Q: The target is a DUF309 domain-containing protein from Deinococcus: MNPELRRGADLFNAGHWWEAHEAWEDVWRVSSGEERAFVQALILLAAALHKRWHHGSLAHRNFYKAEKYLGTLPDEYGGVDLRGLRQAVWQALETEGMHPQLPLE

The starting nanobody, numbered sequentially along its chain, is: QVQLQESGGGLVQAGGSLTLSCAVSGLTLSSLVVGWFRQAPGKEREFVAAINSRSGSTYYTDSVKGRFTISRDNAKNTVFLQMNSLKPEDTAVYYCAAGEATGGSVSFMYDIYDYWGQGTQVTVSS

Computed backbone of the complex, before any changes:
């Protein structure tokens, strides 16, 4: 995991999804290219989980937006299995108490 | 059905002023973050300013700080962007966008916003 993203990843792994999105927007603002698409996807996945479990949303709009950016990236990026992450987040949108995990290394 | 309608765009000389309006219908403004984004031809849509209508907090991109002021009128369900000291580089289509106020802050990333207006052209001549 890119070290600049680690604070957001710690928060995301702990289920603090709004805080994770805030940490990652700071990185997003200075990123470009594939790194920017990757961080956009992370932000949108966190926002989707937050809206699902803290606002009761069932629309999953941010998840579907995240898929657009994930689709522009290789299946593995920055040490992250993006296909596995997408699936883990989808499962967590459907089942309360699941916390998808990003690698902290 | 949530709708955002921008107005107030037009042609103005450098150094001039414009006020943009964003009338919101279908949701109460006080539950929303409302932002202004702009897009020049061939460029990515970029954040300009936003207001968290619940908290009243405002945020501006650096290039507009001190020149632009975002405000709200909850009774009129309308957000305003006062643009002063306009420069040719401010030329763009300006979009109003809204999302739920899910915290005390705003998002700079346009994809977080769920609802969008059609845009209003601002052209600043030198």
């Amino acid at each position: 995991m890119n070290p600049e993203l680690r604070r957001g990843a710690d928060l995301f792994n702990a289920g603090h999804w709004w805080e994770a999105h805030e940490a990652w927007e700071d990185v997003w603002r200075v990123s470009s290219g594939e790194e920017r698409a990757f961080v956009q996807a992370l932000i949108l996945l966190a926002a989707a989980l937050h809206k699902r479990w803290h606002h009761g949303s069932l629309a999953h709009r941010n998840f579907y937006k995240a898929e657009k950016y994930l689709g522009t990236l290789p299946d593995e990026y920055g040490g992250v299995d993006l296909r596995g992450l997408r699936q883990a987040v989808w499962q967590a949108l459907e089942t309360e108490g699941m916390h998808p995990q990003l690698p902290l290394e | 059905q949530v709708q955002l309608q921008e107005s107030g765009g037009g042609l103005v000389q450098a150094g001039g002023s414009l006020t943009l309006s964003c009338a919101v219908s279908g949701l109460t403004l006080s539950s929303l973050v409302v932002g202004w984004f702009r897009q020049a031809p061939g460029k990515e849509r970029e954040f300009v300013a936003a207001i968290n209508s619940r908290s009243g907090s405002t945020y501006y991109t650096d290039s507009v700080k001190g020149r632009f002021t975002i405000s709200r009128d909850n009774a009129k369900n309308t957000v305003f962007l006062q643009m002063n000291s306009l420069k040719p580089e401010d030329t763009a289509v300006y979009y109003c966008a809204a999302g739920e106020a899910t915290g005390g802050s705003v998002s700079f990333m346009y994809d977080i916003y769920d609802y969008w207006g059609q845009g209003t052209q601002v052209t600043v001549s030198s």

A: All structures and binding changes here are computational predictions, not experimental observations.

Q: How would you describe the impact of D111E on binding?

A: Positive, by prediction. The binder's Asp111, in the CDR3 loop, touches the target's Leu44 and hydrogen-bonds to Tyr69 and, through a backbone link, Lys65. Glu111 keeps these, adds a hydrogen bond to Gln40 and rests against Lys65. Its extra carbon may position the acid better. This becomes the running best.

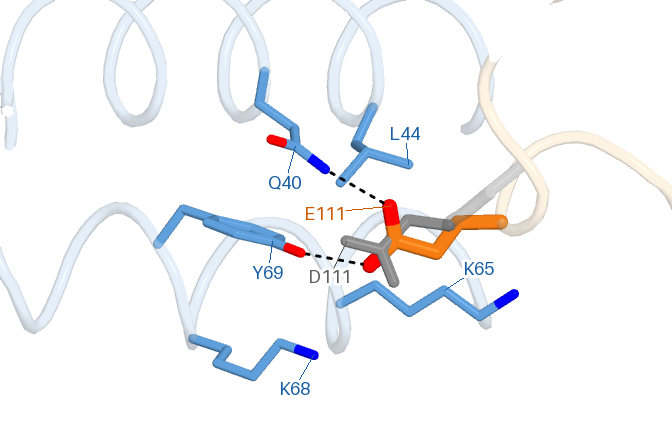
D111E near the target's Gln40, Lys65 and Tyr69, with the old side chain gray, the new one orange and target residues blue. In every panel, a dashed line is a polar contact in that particular model; the text goes by what most predictions agree on, which may be fewer bonds.

Q: Does E111Q weaken or strengthen binding to the target?

A: It weakens predicted binding. Glutamine keeps the bond to the target's Tyr69 but loses the one to Gln40, along with the packing against Lys65. Since the length is unchanged, the negative charge probably matters. Glu111 stays.

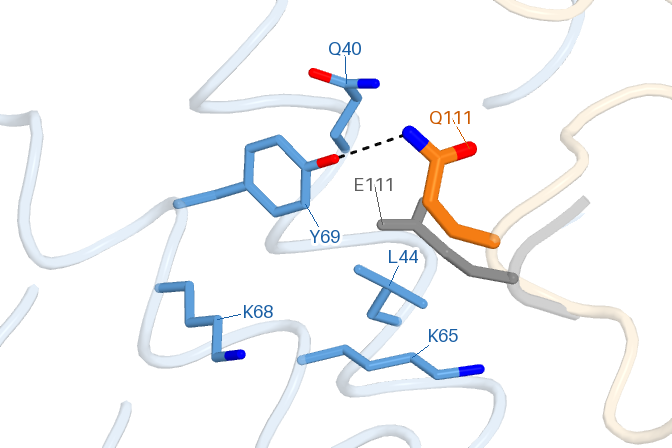
E111Q beside the target's Gln40, Lys65 and Tyr69.

Q: Does A101V with T102S improve binding, or is it a liability?

A: It improves modelled binding. In CDR3, Val101 grazes the target's His55, where alanine had no steady contact. Ser102 lies against Trp18 and His50 as threonine did, but trades a backbone bond with Trp18 for hydrogen bonds to His50 and His55. Either edit could be responsible, and both carry forward.

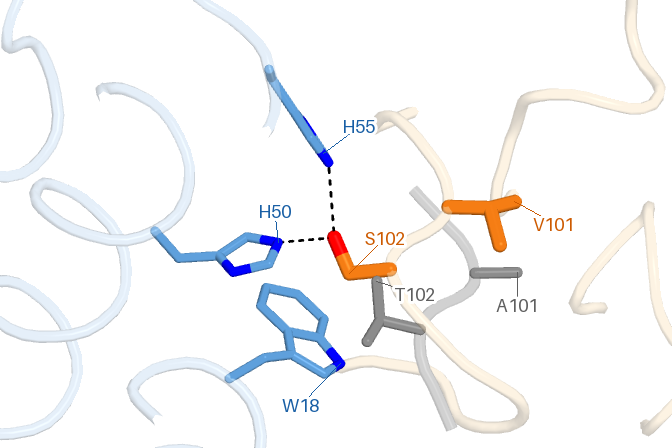
A101V and T102S with the target's Trp18, His50 and His55.

Q: Would the G99L variant outcompete the running best for the target?

A: Yes, it is predicted to, by a wide margin. The binder's Gly99 makes no lasting contact, whereas leucine settles against the target's Trp18. Covering that aromatic ring with a nonpolar side chain is the likely benefit, and replacing glycine may also stiffen CDR3. Leu99 is kept.

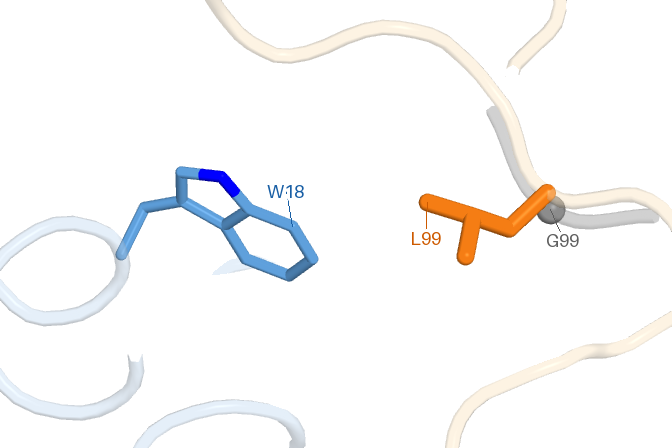
G99L next to the target's Trp18.

Q: Do S102Q, E111D, I112L and D114Y together give the target a stronger partner than the running best?

A: No, a much weaker one in the model. The binder's Gln102 still bonds to both histidines, but Asp111 lacks glutamate's backbone bond with the target's Asn62. Leu112 gives up isoleucine's contacts with Trp18, Ala47 and Lys51, keeping His21 and adding Ile43. Tyr114 abandons a salt bridge to Lys51 for contact with Arg61, although the binder's Glu100 picks up that lysine. The losses are spread across several edits, and none is kept.

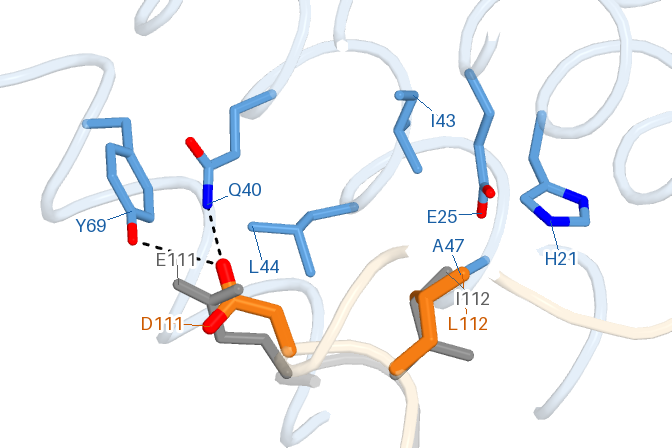
E111D and I112L among the target's His21, Gln40, Ile43, Ala47 and Tyr69.

Q: What impact do S105T and V106S have on binding?

A: Negligible, the predictions suggest. The binder's Thr105 retains serine's hydrogen bond to the target's Glu22 and adds one to Trp18. Position 106 only skims the surface, whether valine or serine. The added bond brings no evident gain, so the running best stands.

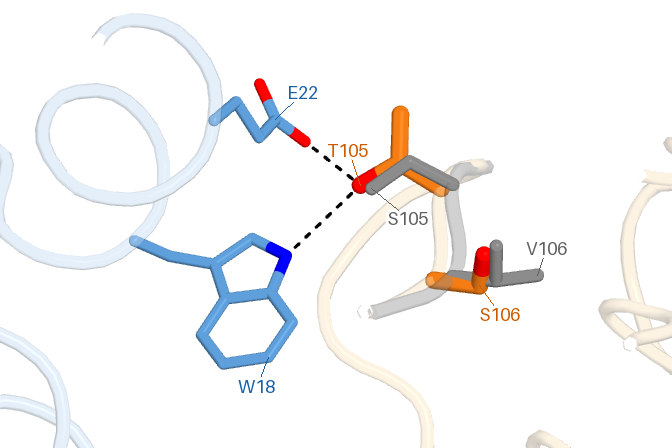
S105T and V106S by the target's Trp18 and Glu22.

Q: Does S102T with E111D weaken or strengthen binding?

A: It weakens computed binding. The binder's Thr102 makes the same contacts as serine. Asp111 preserves glutamate's hydrogen bonds, shifting its packing from the target's Tyr69 to Leu44. Such small differences do not clearly explain the drop. Ser102 and Glu111 remain.

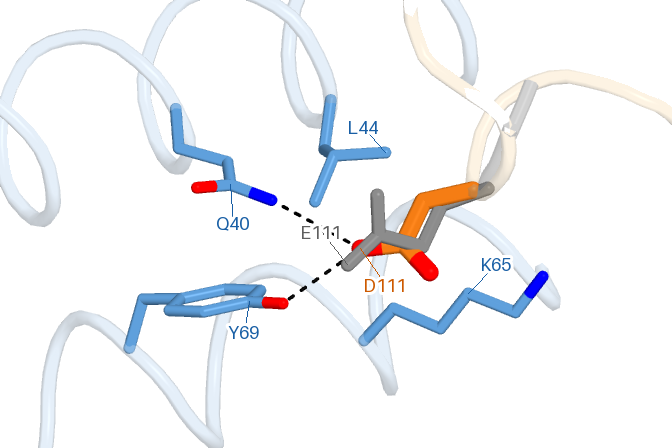
E111D with the target's Gln40, Leu44, Lys65 and Tyr69.

Q: Is the combination of T28A, S53G, E100L and I112Y an improvement or a liability?

A: A predicted improvement. Binder positions 28 in CDR1 and 53 in CDR2 have no steady target contact before or after. Leu100 sits against the target's His55, which glutamate only brushed. Tyr112 keeps isoleucine's contacts with Trp18, His21 and Ala47 and its backbone bond with Lys51, while also pressing on Ile43 and Lys51. Fuller CDR3 packing is a plausible cause, though no edit is isolated. All four enter the running best.

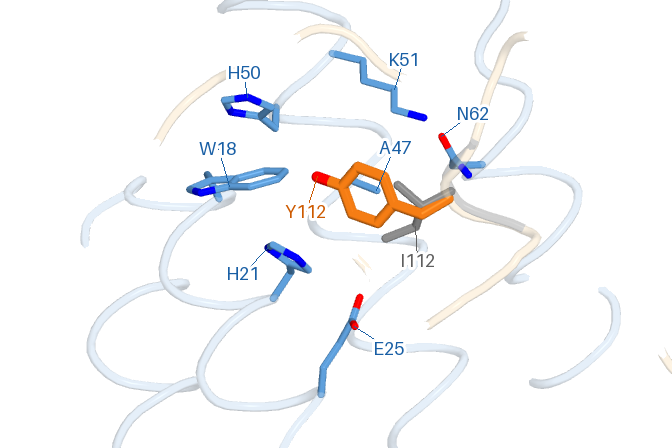
I112Y amid the target's Trp18, His21, Ala47 and Lys51.

Q: Would E111K outcompete the running best?

A: No, it is expected to lose heavily. In the running best, Glu111 forms a salt bridge with the target's Lys68 and lies against Lys65. A lysine there would face like charges, which may be why the nanobody docks differently, with Lys111 near Gly71 and Leu73 and paired with Asp75. The edit is dropped.

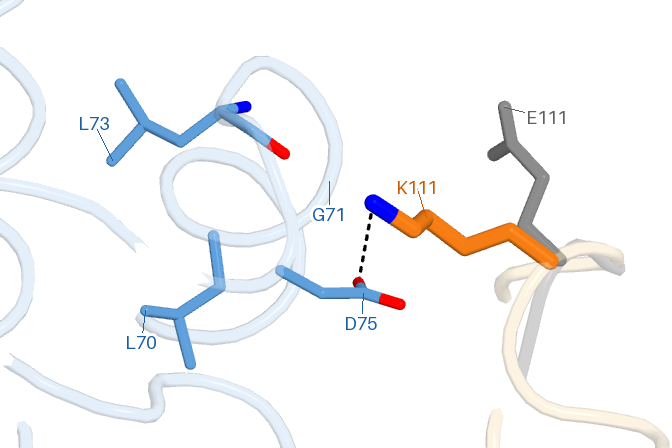
E111K near the target's Gly71, Leu73 and Asp75, with the old binder laid onto the new pose.

Q: Does L99F with E111R give the target a stronger partner?

A: No, a far weaker one by prediction. No reliable binding arrangement emerges, so new contacts cannot be described. The edits replace the leucine on the target's Trp18 and the acid paired with Lys68. Charge reversal is a likely culprit, given the lysine result, but Phe99 cannot be judged separately. Neither is kept.

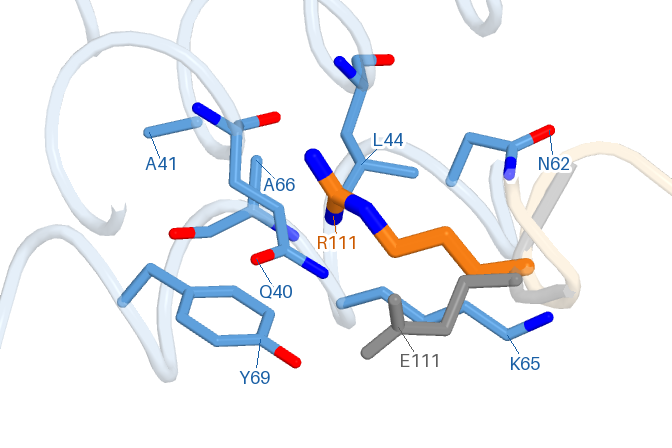
E111R near the target's Gln40, Lys65 and Tyr69, with the variant laid onto the earlier design's pose.

Q: How would you describe the impact of F108L?

A: Negligible in the model. Like phenylalanine, the binder's Leu108 leans on the target's Arg29 and keeps a backbone hydrogen bond with Glu25. An aromatic ring seems unnecessary for either contact. Phe108 stays.

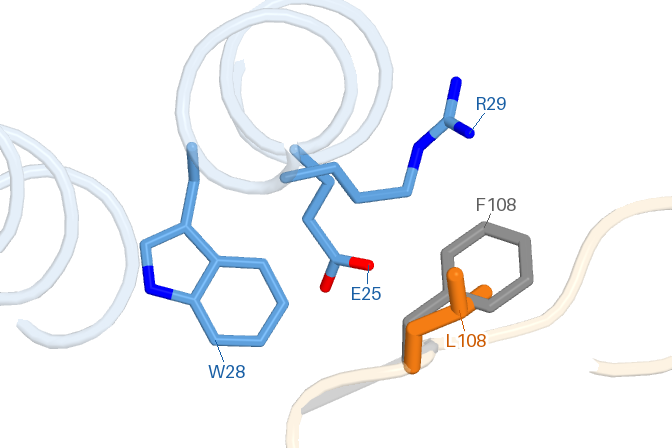
F108L beside the target's Glu25, Trp28 and Arg29.

Q: Do S31R, V33T, E111D and Y112I together weaken or strengthen binding?

A: They weaken it, as computed. The two CDR1 positions make no steady contact in either form. The binder's Asp111 keeps its hydrogen bonds but loses the salt bridge to the target's Lys68, and Ile112 no longer packs against Lys51. Shorter reach toward these lysines may account for the decline. The running best holds.

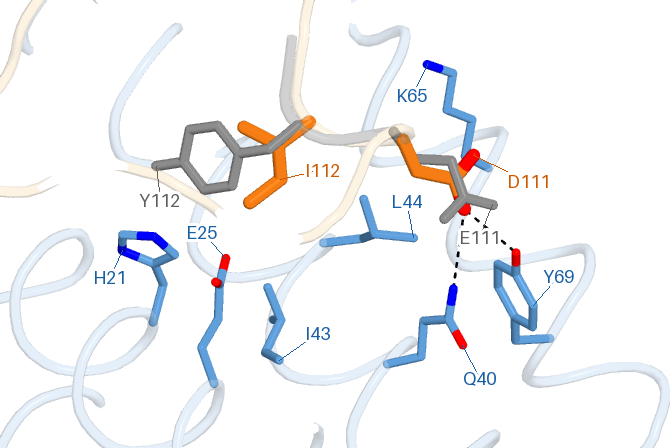
Y112I and E111D with the target's His21, Gln40, Ile43, Lys65 and Tyr69.

Q: Does S102E with Y113Q improve binding, or is it a liability?

A: It is a severe predicted liability, with no dependable docked structure. The binder's Ser102 bonds to the target's His50 and His55, while Tyr113 only just reaches Lys65. A long, charged glutamate may fit poorly among the histidines, or the tyrosine may help shape CDR3. Both edits are discarded.

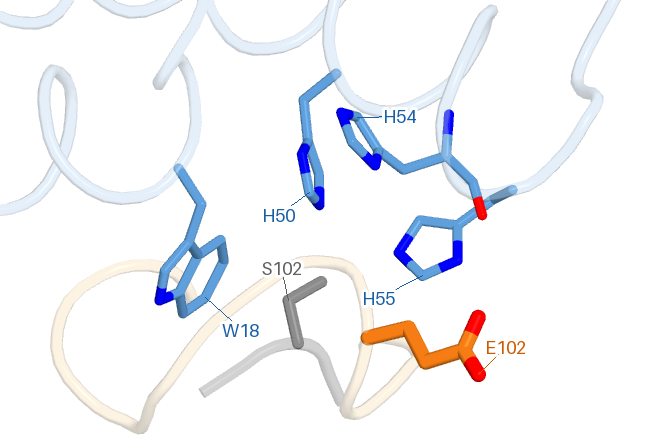
S102E near the target's Trp18, His50 and His55, with the variant laid onto the earlier design's pose.

Q: Would a variant with L100E, F108R, E111D and Y112I outcompete the running best?

A: No, it is predicted to fall far behind. The binder's Glu100 retains only a glancing contact with the target's His55, and Arg108 puts a positive charge next to Arg29. Asp111 loses the Lys68 salt bridge, and Ile112 loses packing on Trp18 and Lys51. Repulsion and thinner packing probably add up. Nothing carries forward.

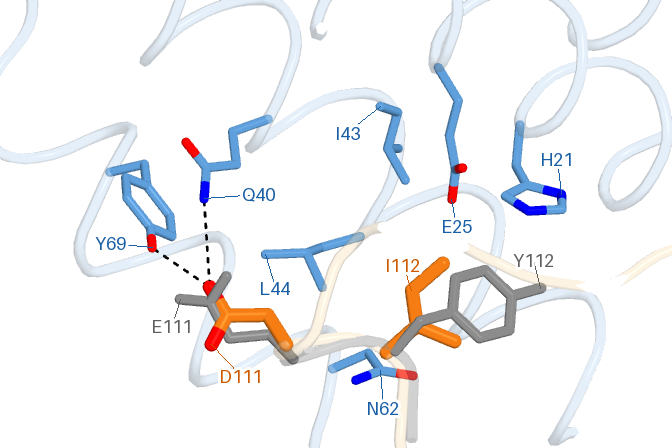
Y112I and E111D near the target's His21, Gln40, Ile43, Asn62 and Tyr69.

Q: Does S105G give the target a stronger partner?

A: No, an equivalent one in the model. Glycine loses serine's hydrogen bond to the target's Glu22, leaving only faint contact with it and Trp18. As threonine was also tolerated, this bond appears to contribute little. Ser105 remains.

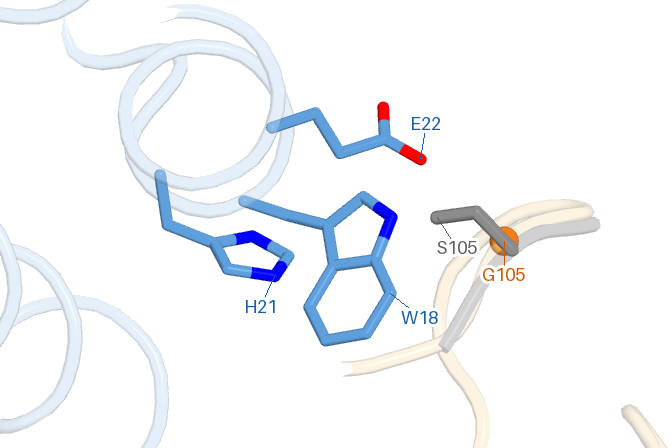
S105G by the target's Trp18, His21 and Glu22.

Q: What impact do S102R and Y112F have on binding?

A: Strongly negative, by prediction. The binder's Arg102 still lies on the target's Trp18 but exchanges hydrogen bonds with His50 and His55 for one with His54. Phe112, lacking tyrosine's hydroxyl, keeps most contacts but stops packing against Lys51. Either change could contribute, and neither is adopted.

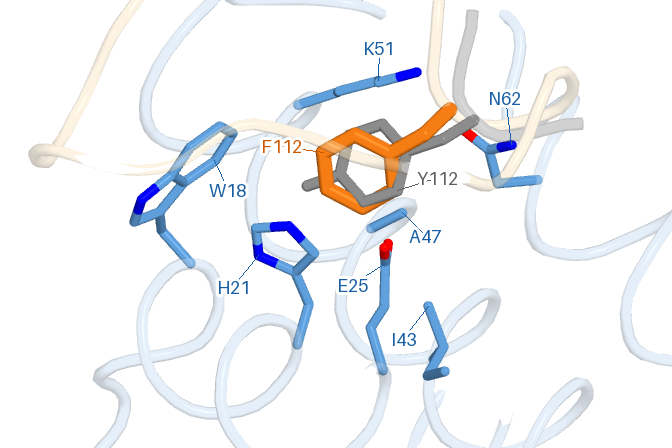
Y112F among the target's Trp18, His21, Ile43, Ala47 and Lys51.

Q: Does E111R alone weaken or strengthen binding?

A: It greatly weakens predicted binding, and the model finds no trustworthy placement for the nanobody. Arginine removes the acid that pairs with the target's Lys68 and probably repels both that residue and Lys65. This edit is therefore enough to produce the kind of loss seen with L99F alongside it. Glu111 stays.

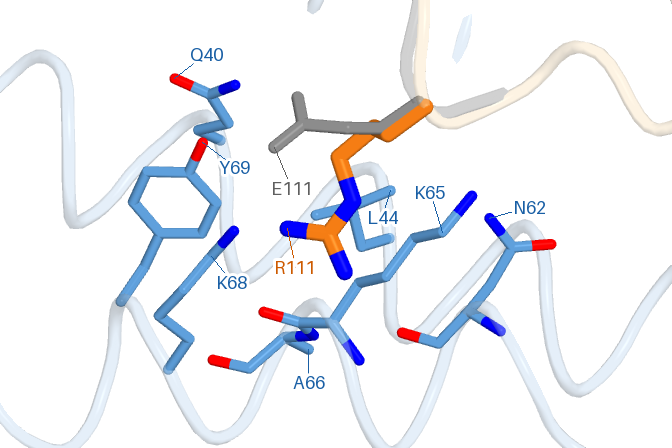
E111R near the target's Lys65, Lys68 and Tyr69, with the variant laid onto the earlier design's pose.

Q: Which design is best overall?

A: The one carrying T28A, S53G, G99L, E100L, A101V, T102S, D111E and I112Y. It is predicted to bind far better than the start, with a confidently modelled interface.

Its sequence is: QVQLQESGGGLVQAGGSLTLSCAVSGLALSSLVVGWFRQAPGKEREFVAAINGRSGSTYYTDSVKGRFTISRDNAKNTVFLQMNSLKPEDTAVYYCAALLVSGGSVSFMYEYYDYWGQGTQVTVSS

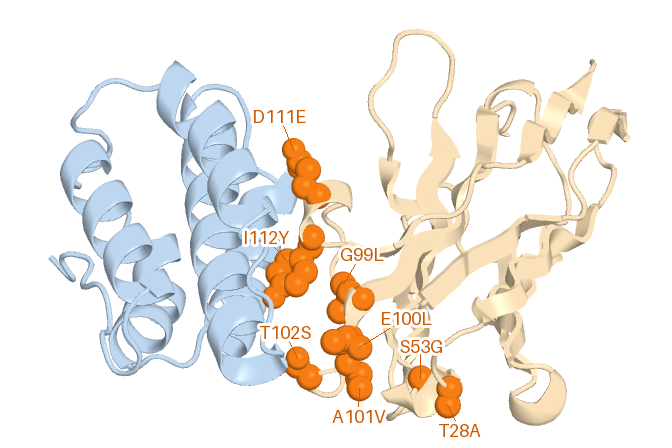
The final complex, with the target pale blue, the binder pale orange and side chains that differ from the start as orange spheres.

Q: What does this target want from a binder?

A: The predictions favor a CDR3 that combines nonpolar packing with well-placed acids along the target's helices. The clearest preferences come from single edits: leucine at binder position 99, covering the target's Trp18, and glutamate at 111, bonding to Gln40 and Tyr69 and pairing with Lys68.

Combined edits also point to leucine at 100 against His55, a small serine at 102 between His50 and His55, and tyrosine at 112 spanning Trp18, His21, Ile43, Ala47 and Lys51. The binder's Asp114 pairs with the target's Lys51. Ser107 bonds to Glu25 and Met109 nestles among Trp28, Gln40, Ile43 and Leu44, though these two binder residues are never varied. Positions 105 and 106 tolerate the small residues tried, and 108 accepts phenylalanine or leucine.

Above all, the predictions argue against a positive charge at 111, where glutamine and aspartate also fall short of glutamate. Long side chains at 102 and arginine at 108 appear only in variants that fare much worse, so they are worth avoiding too, although their individual effects are uncertain.